Designing a nanobody against a VbhA family antitoxin

The target is an antitoxin VbhA family protein from Burkholderiaceae: MAKKLNSTERQRELRERFRQADAISRLEGYEPDDFEEAQKERLIVGEITAEEFIAIMAAYAREGALGRMR

The starting binder is a 126-residue nanobody: EVQLLESGGGLVQAGDSLRLSCAASGRTLGRYIIGWFRQAPGKEREFVAAITWSKGRTYYADSVKGRFTISRDNAKNTVYLQMNSLKPEDTAIYYCAAASLFMLLYPAVVEAYIYWGQGTQVTVSS

Co-folded model of the target and the binder:
């Protein structure tokens, strides 16, 4: 467990925002994979910053898009 | 992969309106947030507005709220930026961009966007 945690209220807010985004994605046929879920949890609890989350996920999306094209 | 093509830029006078279009193509467009960014000479790209396909949620930079409206036409796979009450400060190259929906919490962050159009010039003279 990370030493620095987001407050309970902040974690609930982030979980709700991701729940809404996942619902939108599901309507479009997108399911989060295990990697995405792991990074979301790290951000929610406060293990990584928003900046780190964005960088990790953008790199992952670029790599996945190339693979999916094949 | 998503391809984005902007159009509608031009030279206008302060106070005029202009509508930009971003034609999107590719698979699973609904997985993306479509945003507009702009870049004035010598400055960094700055967020203007963004929209989601399914719910049509919109986000605006404070500098354009009340003047610009983003919308989408799902039948045409096109996102529009209606720019009213244009000012010389709005002069920039306007870029259309796409980010995955898992970036929904960060629609104004340029690093979240992985597909970019070539840009269209908007020039507002006083």
């Amino acid at each position: 467990m990370a030493k620095k945690l987001n407050s309970t209220e902040r974690q609930r807010e982030l979980r709700e925002r991701f729940r809404q985004a996942d619902a939108i994605s599901r309507l479009e046929g997108y399911e989060p994979d295990d990697f995405e879920e792991a990074q979301k949890e790290r951000l929610i609890v406060g293990e990584i910053t928003a900046e780190e989350f964005i960088a990790i996920m953008a790199a992952y999306a670029r790599e996945g898009a190339l693979g999916r094209m094949r | 992969e998503v391809q984005l093509l902007e159009s509608g830029g031009g030279l206008v006078q302060a106070g005029d309106s202009l509508r930009l279009s971003c034609a999107a193509s590719g698979r699973t467009l609904g997985r993306y947030i479509i945003g507009w960014f702009r870049q004035a000479p010598g400055k960094e790209r700055e967020f203007v507005a963004a929209i989601t396909w399914s719910k049509g949620r919109t986000y605006y930079a404070d500098s354009v709220k009340g003047r610009f409206t983003i919308s989408r036409d799902n039948a045409k796979n096109t996102v529009y930026l209606q720019m009213n009450s244009l000012k010389p400060e709005d002069t920039a190259i306007y870029y259309c961009a796409a980010a995955s929906l898992f970036m929904l919490l960060y629609p104004a962050v340029v690093e979240a966007y992985i597909y970019w159009g070539q840009g269209t010039q908007v020039t507002v003279s006083s």

The site is mostly helical. The nanobody's third binding loop, CDR3, lays a hydrophobic stretch from L101 to Y106 across target residues that include F18, A21, Y30, F53, I54 and M57. CDR2 meets the target around I24 and E28, and CDR1 reaches its Y30. Numbering runs sequentially along each chain, with no antibody scheme.

All structures and binding changes here are computational predictions, not observations. Each trial starts from the working design, the best one so far.

Trial 1 makes T28N in CDR1 and M103L in CDR3. This variant is predicted to bind far more tightly than the starting design. Binder position 28 has no stable contact with the target in either form. At 103, methionine lies against the target's I54, M57 and A58, and leucine trades A58 for F53. The backbone of binder L101 also gains a hydrogen bond to target S25. Branched leucine may fit this hydrophobic helix face better, though neither mutation is tested alone. Both enter the working design.

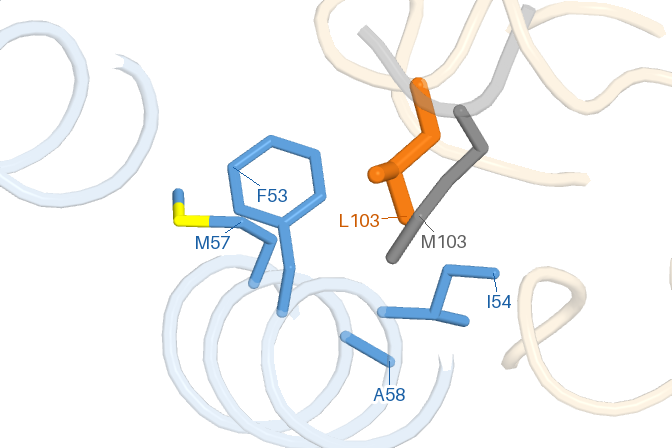
M103L beside target F53, I54, M57 and A58, with the old side chain gray, the new one orange and target residues blue. Each close-up shows one of several predicted models, with close polar atoms joined by dashes; the text goes by what most predictions agree on, which may be fewer bonds.

Trial 2 combines L104D and Y115H, which are expected to leave the binder much less able to bind. L104 rests on the target's I24, whereas the aspartate sits against its A21. Position 115 only grazes target A65 either way. In CDR2, T52 and K55 lose contacts with target E28. The cost of pressing a charge onto a nonpolar surface is a likely explanation, but Y115H may contribute. Neither is kept.

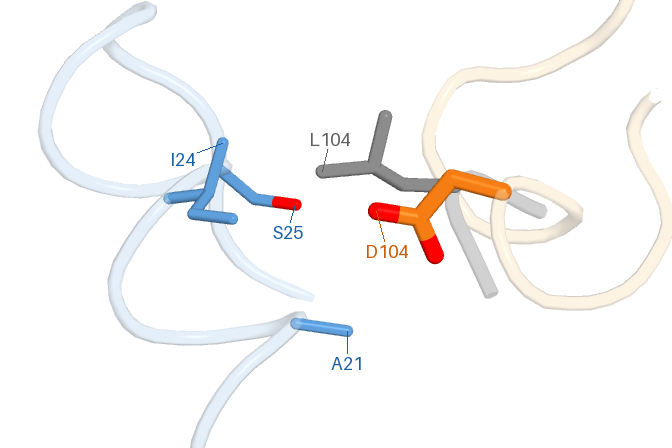
L104D with target residues A21, I24 and S25.

In trial 3, the binder bearing F102L and I114L is modelled as engaging the target less tightly than the working design does. Leucine at 102 keeps the target's Y30, E36 and M57 and adds A61, but gives up P32 and F53. At 114, leucine loses both the packing against target R62 and the backbone hydrogen bond to it. Either change could be responsible, since even a swap between hydrophobic residues alters shape. Both are dropped.

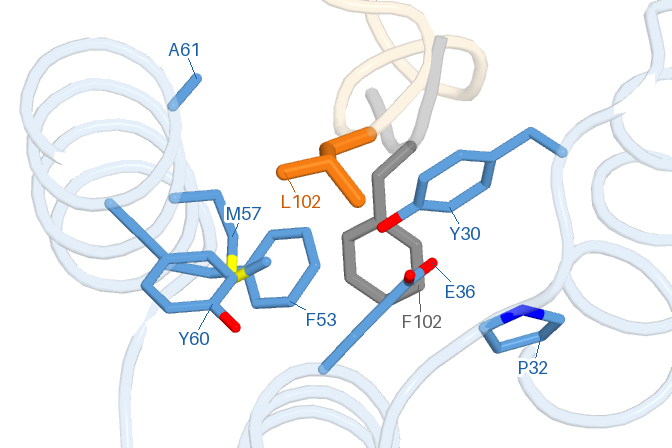
F102L among target residues including Y30, P32, E36, F53 and M57.

Trial 4 tries R31D and Y59W, a variant predicted to bind about as tightly as the working design. Binder R31 lies on the target's Y30, close to the similarly charged target R68. Aspartate keeps the Y30 contact and removes that pairing of positive charges. Binder Y59 only skims target I24, and tryptophan finds no lasting partner. Perhaps the repulsion is weak, or the two mutations offset each other. The working design is unchanged.

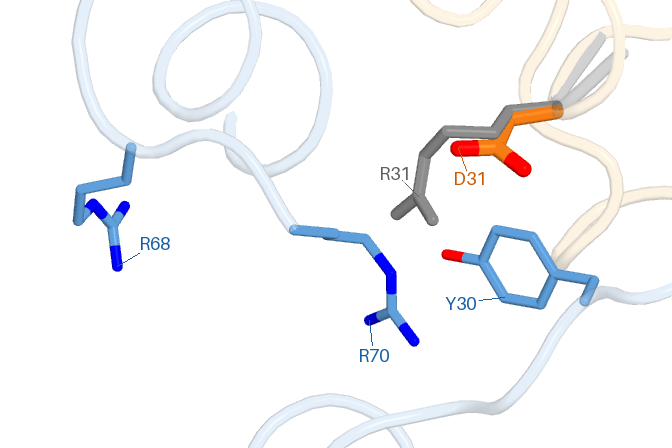
R31D with target residues Y30, R68 and R70.

Trial 5 makes S54A alone, which is computed to leave the binder about as able to bind as before. Serine and alanine both sit against the target's E28 and hydrogen-bond to it through the backbone. That bond needs no side-chain hydroxyl, which probably explains why removing one matters so little. The mutation is not adopted from this trial.

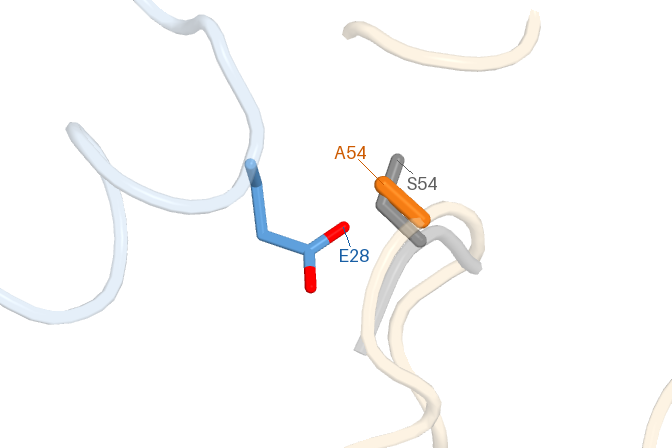
S54A next to target residue E28.

In trial 6, the binder carrying S54K and A112M is predicted to engage the target far less tightly than the working design does. Lysine preserves the contacts with target E28, and methionine settles on target I54, which A112 only brushed. Elsewhere, binder F102 loses the target's P32 and F53, and binder L103 loses its I54. One of the longer side chains may push CDR3 out of position. Both are discarded.

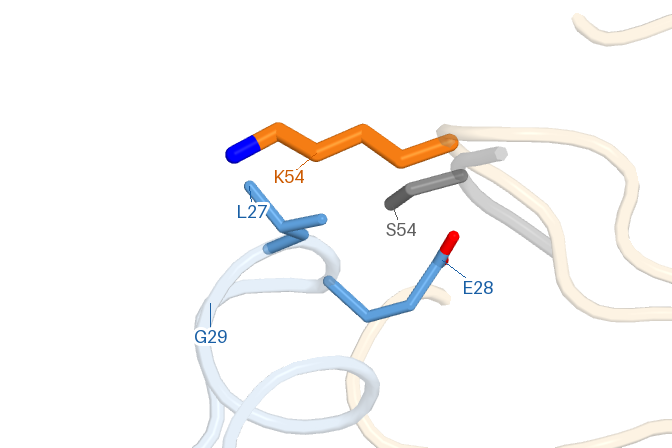
S54K with target residues L27, E28 and G29.

Trial 7 pairs L104F with I114L, and the variant's predicted binding is far weaker than the working design's. Beforehand, L104 touches the target's I24, and I114 lies along its A58, A61 and R62. The mutant cannot be placed reliably on the target, so there are no new contacts to compare. A phenyl ring may be too bulky at 104, and I114L has now appeared in two unfavorable pairs, but their effects cannot be separated. Neither is retained.

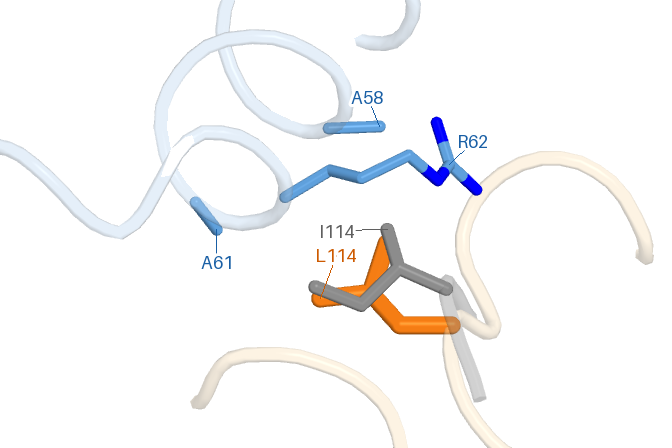
I114L with target residues A58, A61 and R62.

Trial 8 brings together S54A and F102M, which are expected to leave the binder better able to bind. Alanine again preserves the contacts with target E28. Methionine keeps the target's Y30, P32, E36 and M57 while letting go of F53, and binder L104 picks up target A21. Because S54A alone changed little, F102M is the likely source of the gain. A flexible chain may settle here more comfortably than a rigid ring, although the contacts, some of which are lost elsewhere, show no clear advantage. Both mutations join the working design.

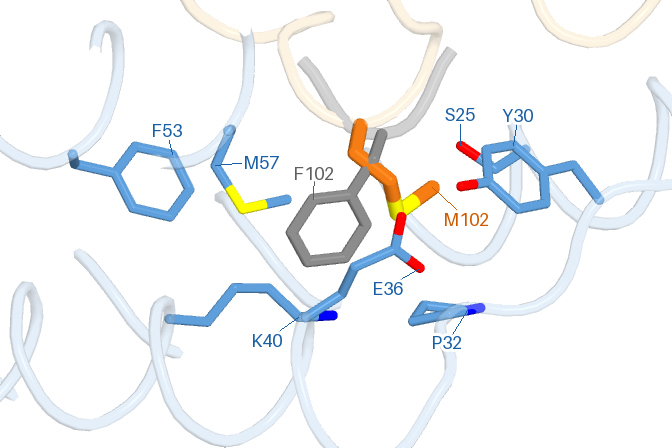
F102M among target residues including Y30, P32, E36, F53 and M57.

In trial 9, the binder bearing S100Y is modelled as holding the target far less tightly than the working design does. Serine makes only glancing contact with the target's Y30 and A61, while tyrosine packs against both. The added contact does not explain the loss. Possibly the large ring strains the neighboring hydrophobic stretch of CDR3. Serine stays.

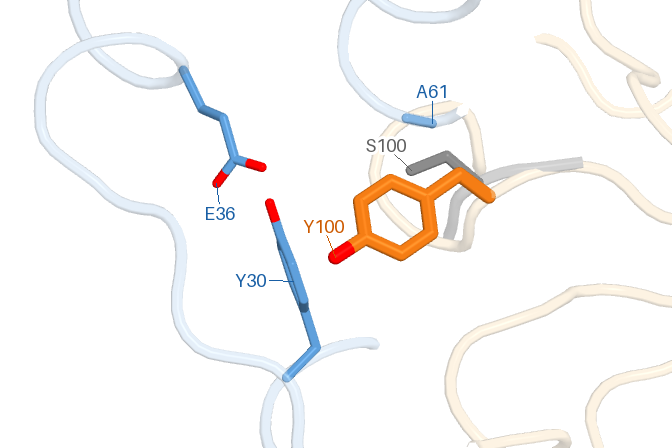
S100Y with target residues Y30, E36 and A61.

Trial 10 tests A54N, and this variant is predicted to bind about as tightly as the working design. Asparagine keeps alanine's contacts with target E28 and adds a hydrogen bond to that residue's backbone. Binder K55 also packs against E28 again. A new hydrogen bond often just replaces one to water, which may be why it brings no clear benefit. Alanine remains.

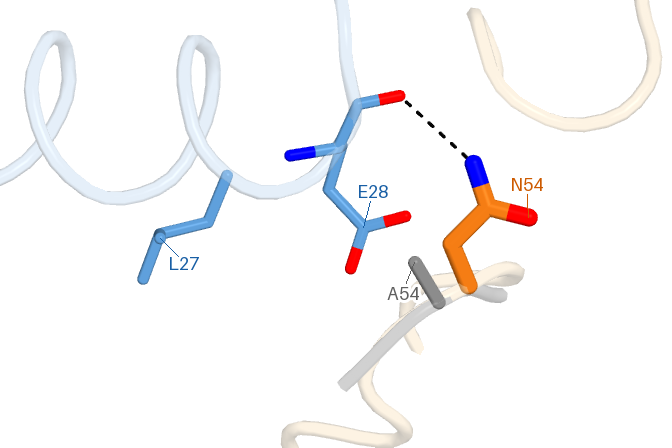
A54N beside target residues L27 and E28.

Trial 11 introduces P107L, which is computed to make the binder better able to bind. Neither proline nor leucine holds a consistent contact with the target, so the interface offers no direct explanation. Proline restricts the backbone, and replacing it may let CDR3 present the adjacent residues more easily. P107L is carried forward.

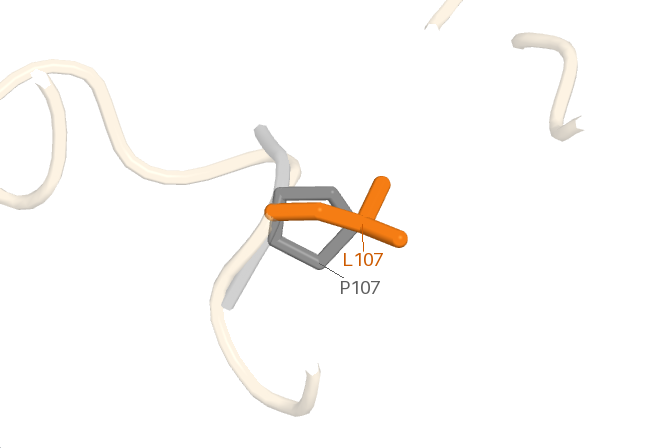
P107L in the binder, with no target residue close enough to be drawn.

In trial 12, the binder with R57T and M102G is predicted to engage the target about as tightly as the working design does. Threonine retains only a light touch on target I24, and glycine gives up most of methionine's packing around the target's Y30, P32, E36 and M57. Meanwhile, binder S100 gains a hydrogen bond to target Y30, and binder Y115 settles on target A65. These gains may compensate, suggesting that a large side chain at 102 is not essential. The pair is not taken up.

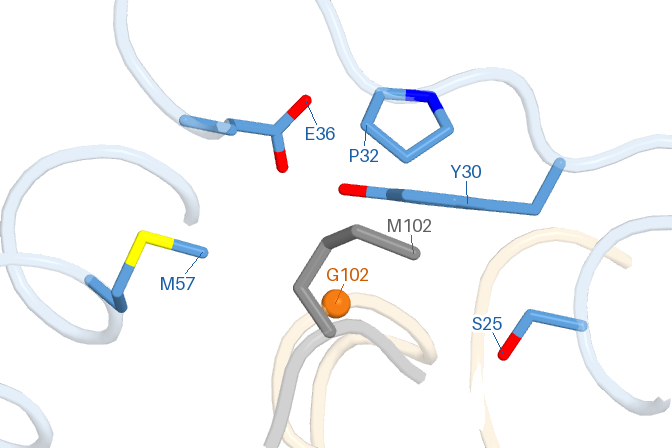
M102G with target residues S25, Y30, P32, E36 and M57.

Trial 13 makes L101I and I114Q, a variant expected to bind less tightly than the working design. Isoleucine at 101 keeps the target's E28 and Y30 and adds S25. Glutamine still lies along the target's A58, A61 and R62, but the backbone hydrogen bond to R62 disappears, as it did with leucine in trial 3. That shared loss hints that isoleucine at 114 helps position the backbone, though it is never changed alone. A new salt bridge from binder R31 to target E36 does not rescue the pair, which is dropped.

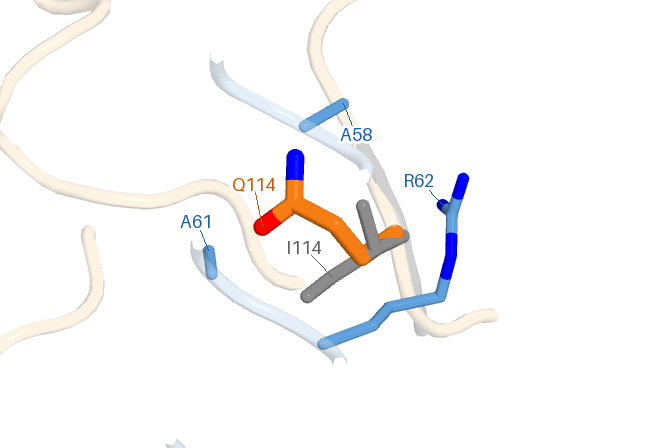
I114Q beside target residues A58, A61 and R62.

Trial 14 makes L103F, which is predicted to leave the binder much less able to bind. In the working design, leucine touches the target's F53, I54, M57 and A58. Phenylalanine loses F53, while binder M102 loses target P32 and binder Y106 loses target A50. As a lone mutation, it gives clearer evidence that being hydrophobic is not enough here: the ring seems to fit poorly and unsettle its neighbors. Leucine stays.

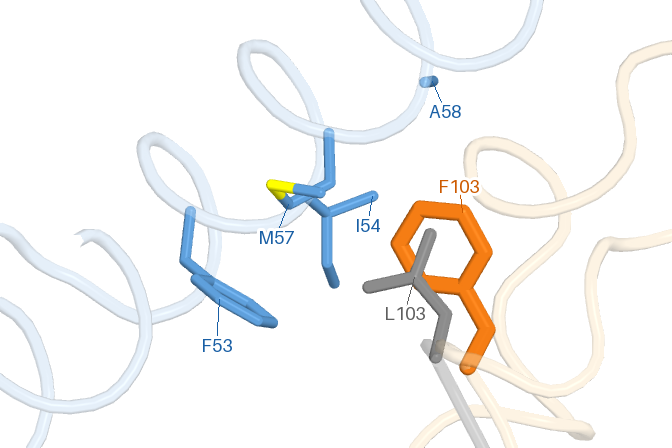
L103F with target residues F53, I54, M57 and A58.

In trial 15, the binder bearing A54R and E111V is computed to engage the target far less tightly than the working design does. Binder A54 sits against target E28, and E111 only brushes the target's I54 and A58. No dependable arrangement emerges for the mutant complex, so the cause is uncertain. Arginine near a glutamate might look attractive, yet like lysine it may be too long for this spot. E111V could equally be responsible. Neither is kept.

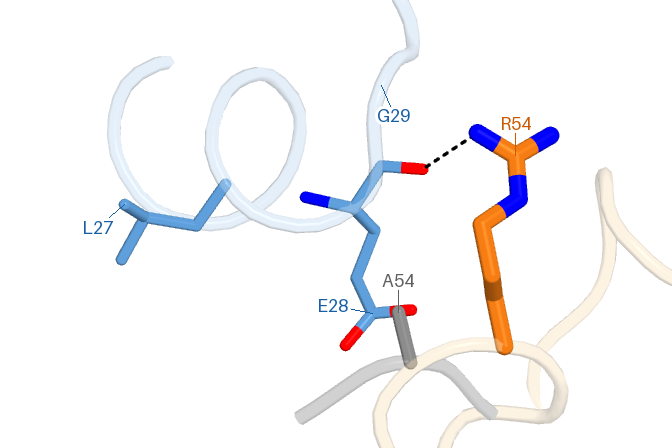
A54R with target residues L27, E28 and G29.

Trial 16 combines L101F and Y106D, and the variant is predicted to bind far less tightly than the working design. L101 ordinarily touches the target's E28 and Y30, while Y106 covers its A50, F53 and I54. Again, the mutant's position is too uncertain to read contacts from. Exchanging an aromatic ring for a small charged group on that nonpolar patch is plausibly costly, and extra bulk at 101 may add to it. Both are set aside.

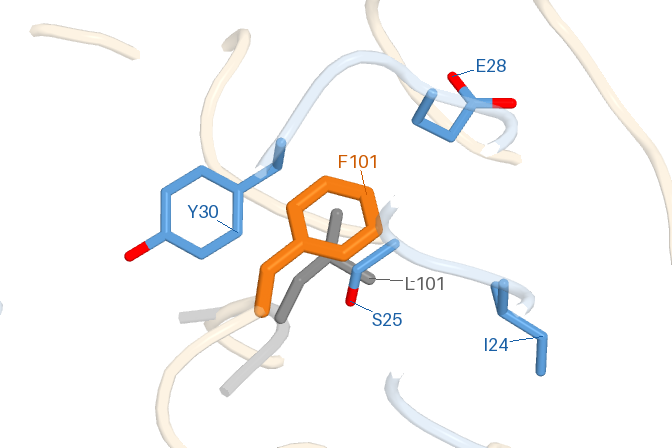
L101F with target residues I24, S25, E28 and Y30.

The best design overall is the one from trial 11, carrying T28N, S54A, F102M, M103L and P107L. It is predicted to bind far better than the start, and its interface is modelled with confidence.

Its sequence is: EVQLLESGGGLVQAGDSLRLSCAASGRNLGRYIIGWFRQAPGKEREFVAAITWAKGRTYYADSVKGRFTISRDNAKNTVYLQMNSLKPEDTAIYYCAAASLMLLLYLAVVEAYIYWGQGTQVTVSS

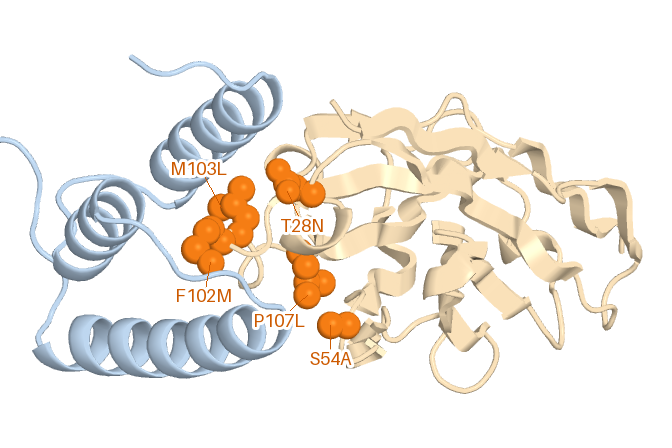
The whole final complex, with the target pale blue, the binder pale orange and the side chains that differ from the start as orange spheres.

For this target, the predictions favor a hydrophobic CDR3 with closely matched shapes. Binder L103, Y106 and V109 cover the helix face around target I54, while binder L104 and L105 cover the patch around target A21. The clearest preference is for leucine over phenylalanine at 103. Methionine appears better than phenylalanine at 102, although glycine is tolerated alongside R57T. Leucine beats proline at 107, away from direct contact, and paired mutations suggest keeping leucine at 101 and isoleucine at 114.

In CDR2, the favored design holds target E28 through T52 and backbone hydrogen bonds from binder positions 53 to 55, with serine, alanine or asparagine all acceptable at 54. The predictions argue against aromatic bulk at binder positions 100 and 103. More tentatively, because those mutations came in pairs, they also argue against phenylalanine at 101 or 104, aspartate at 104 or 106, and long positive side chains at 54.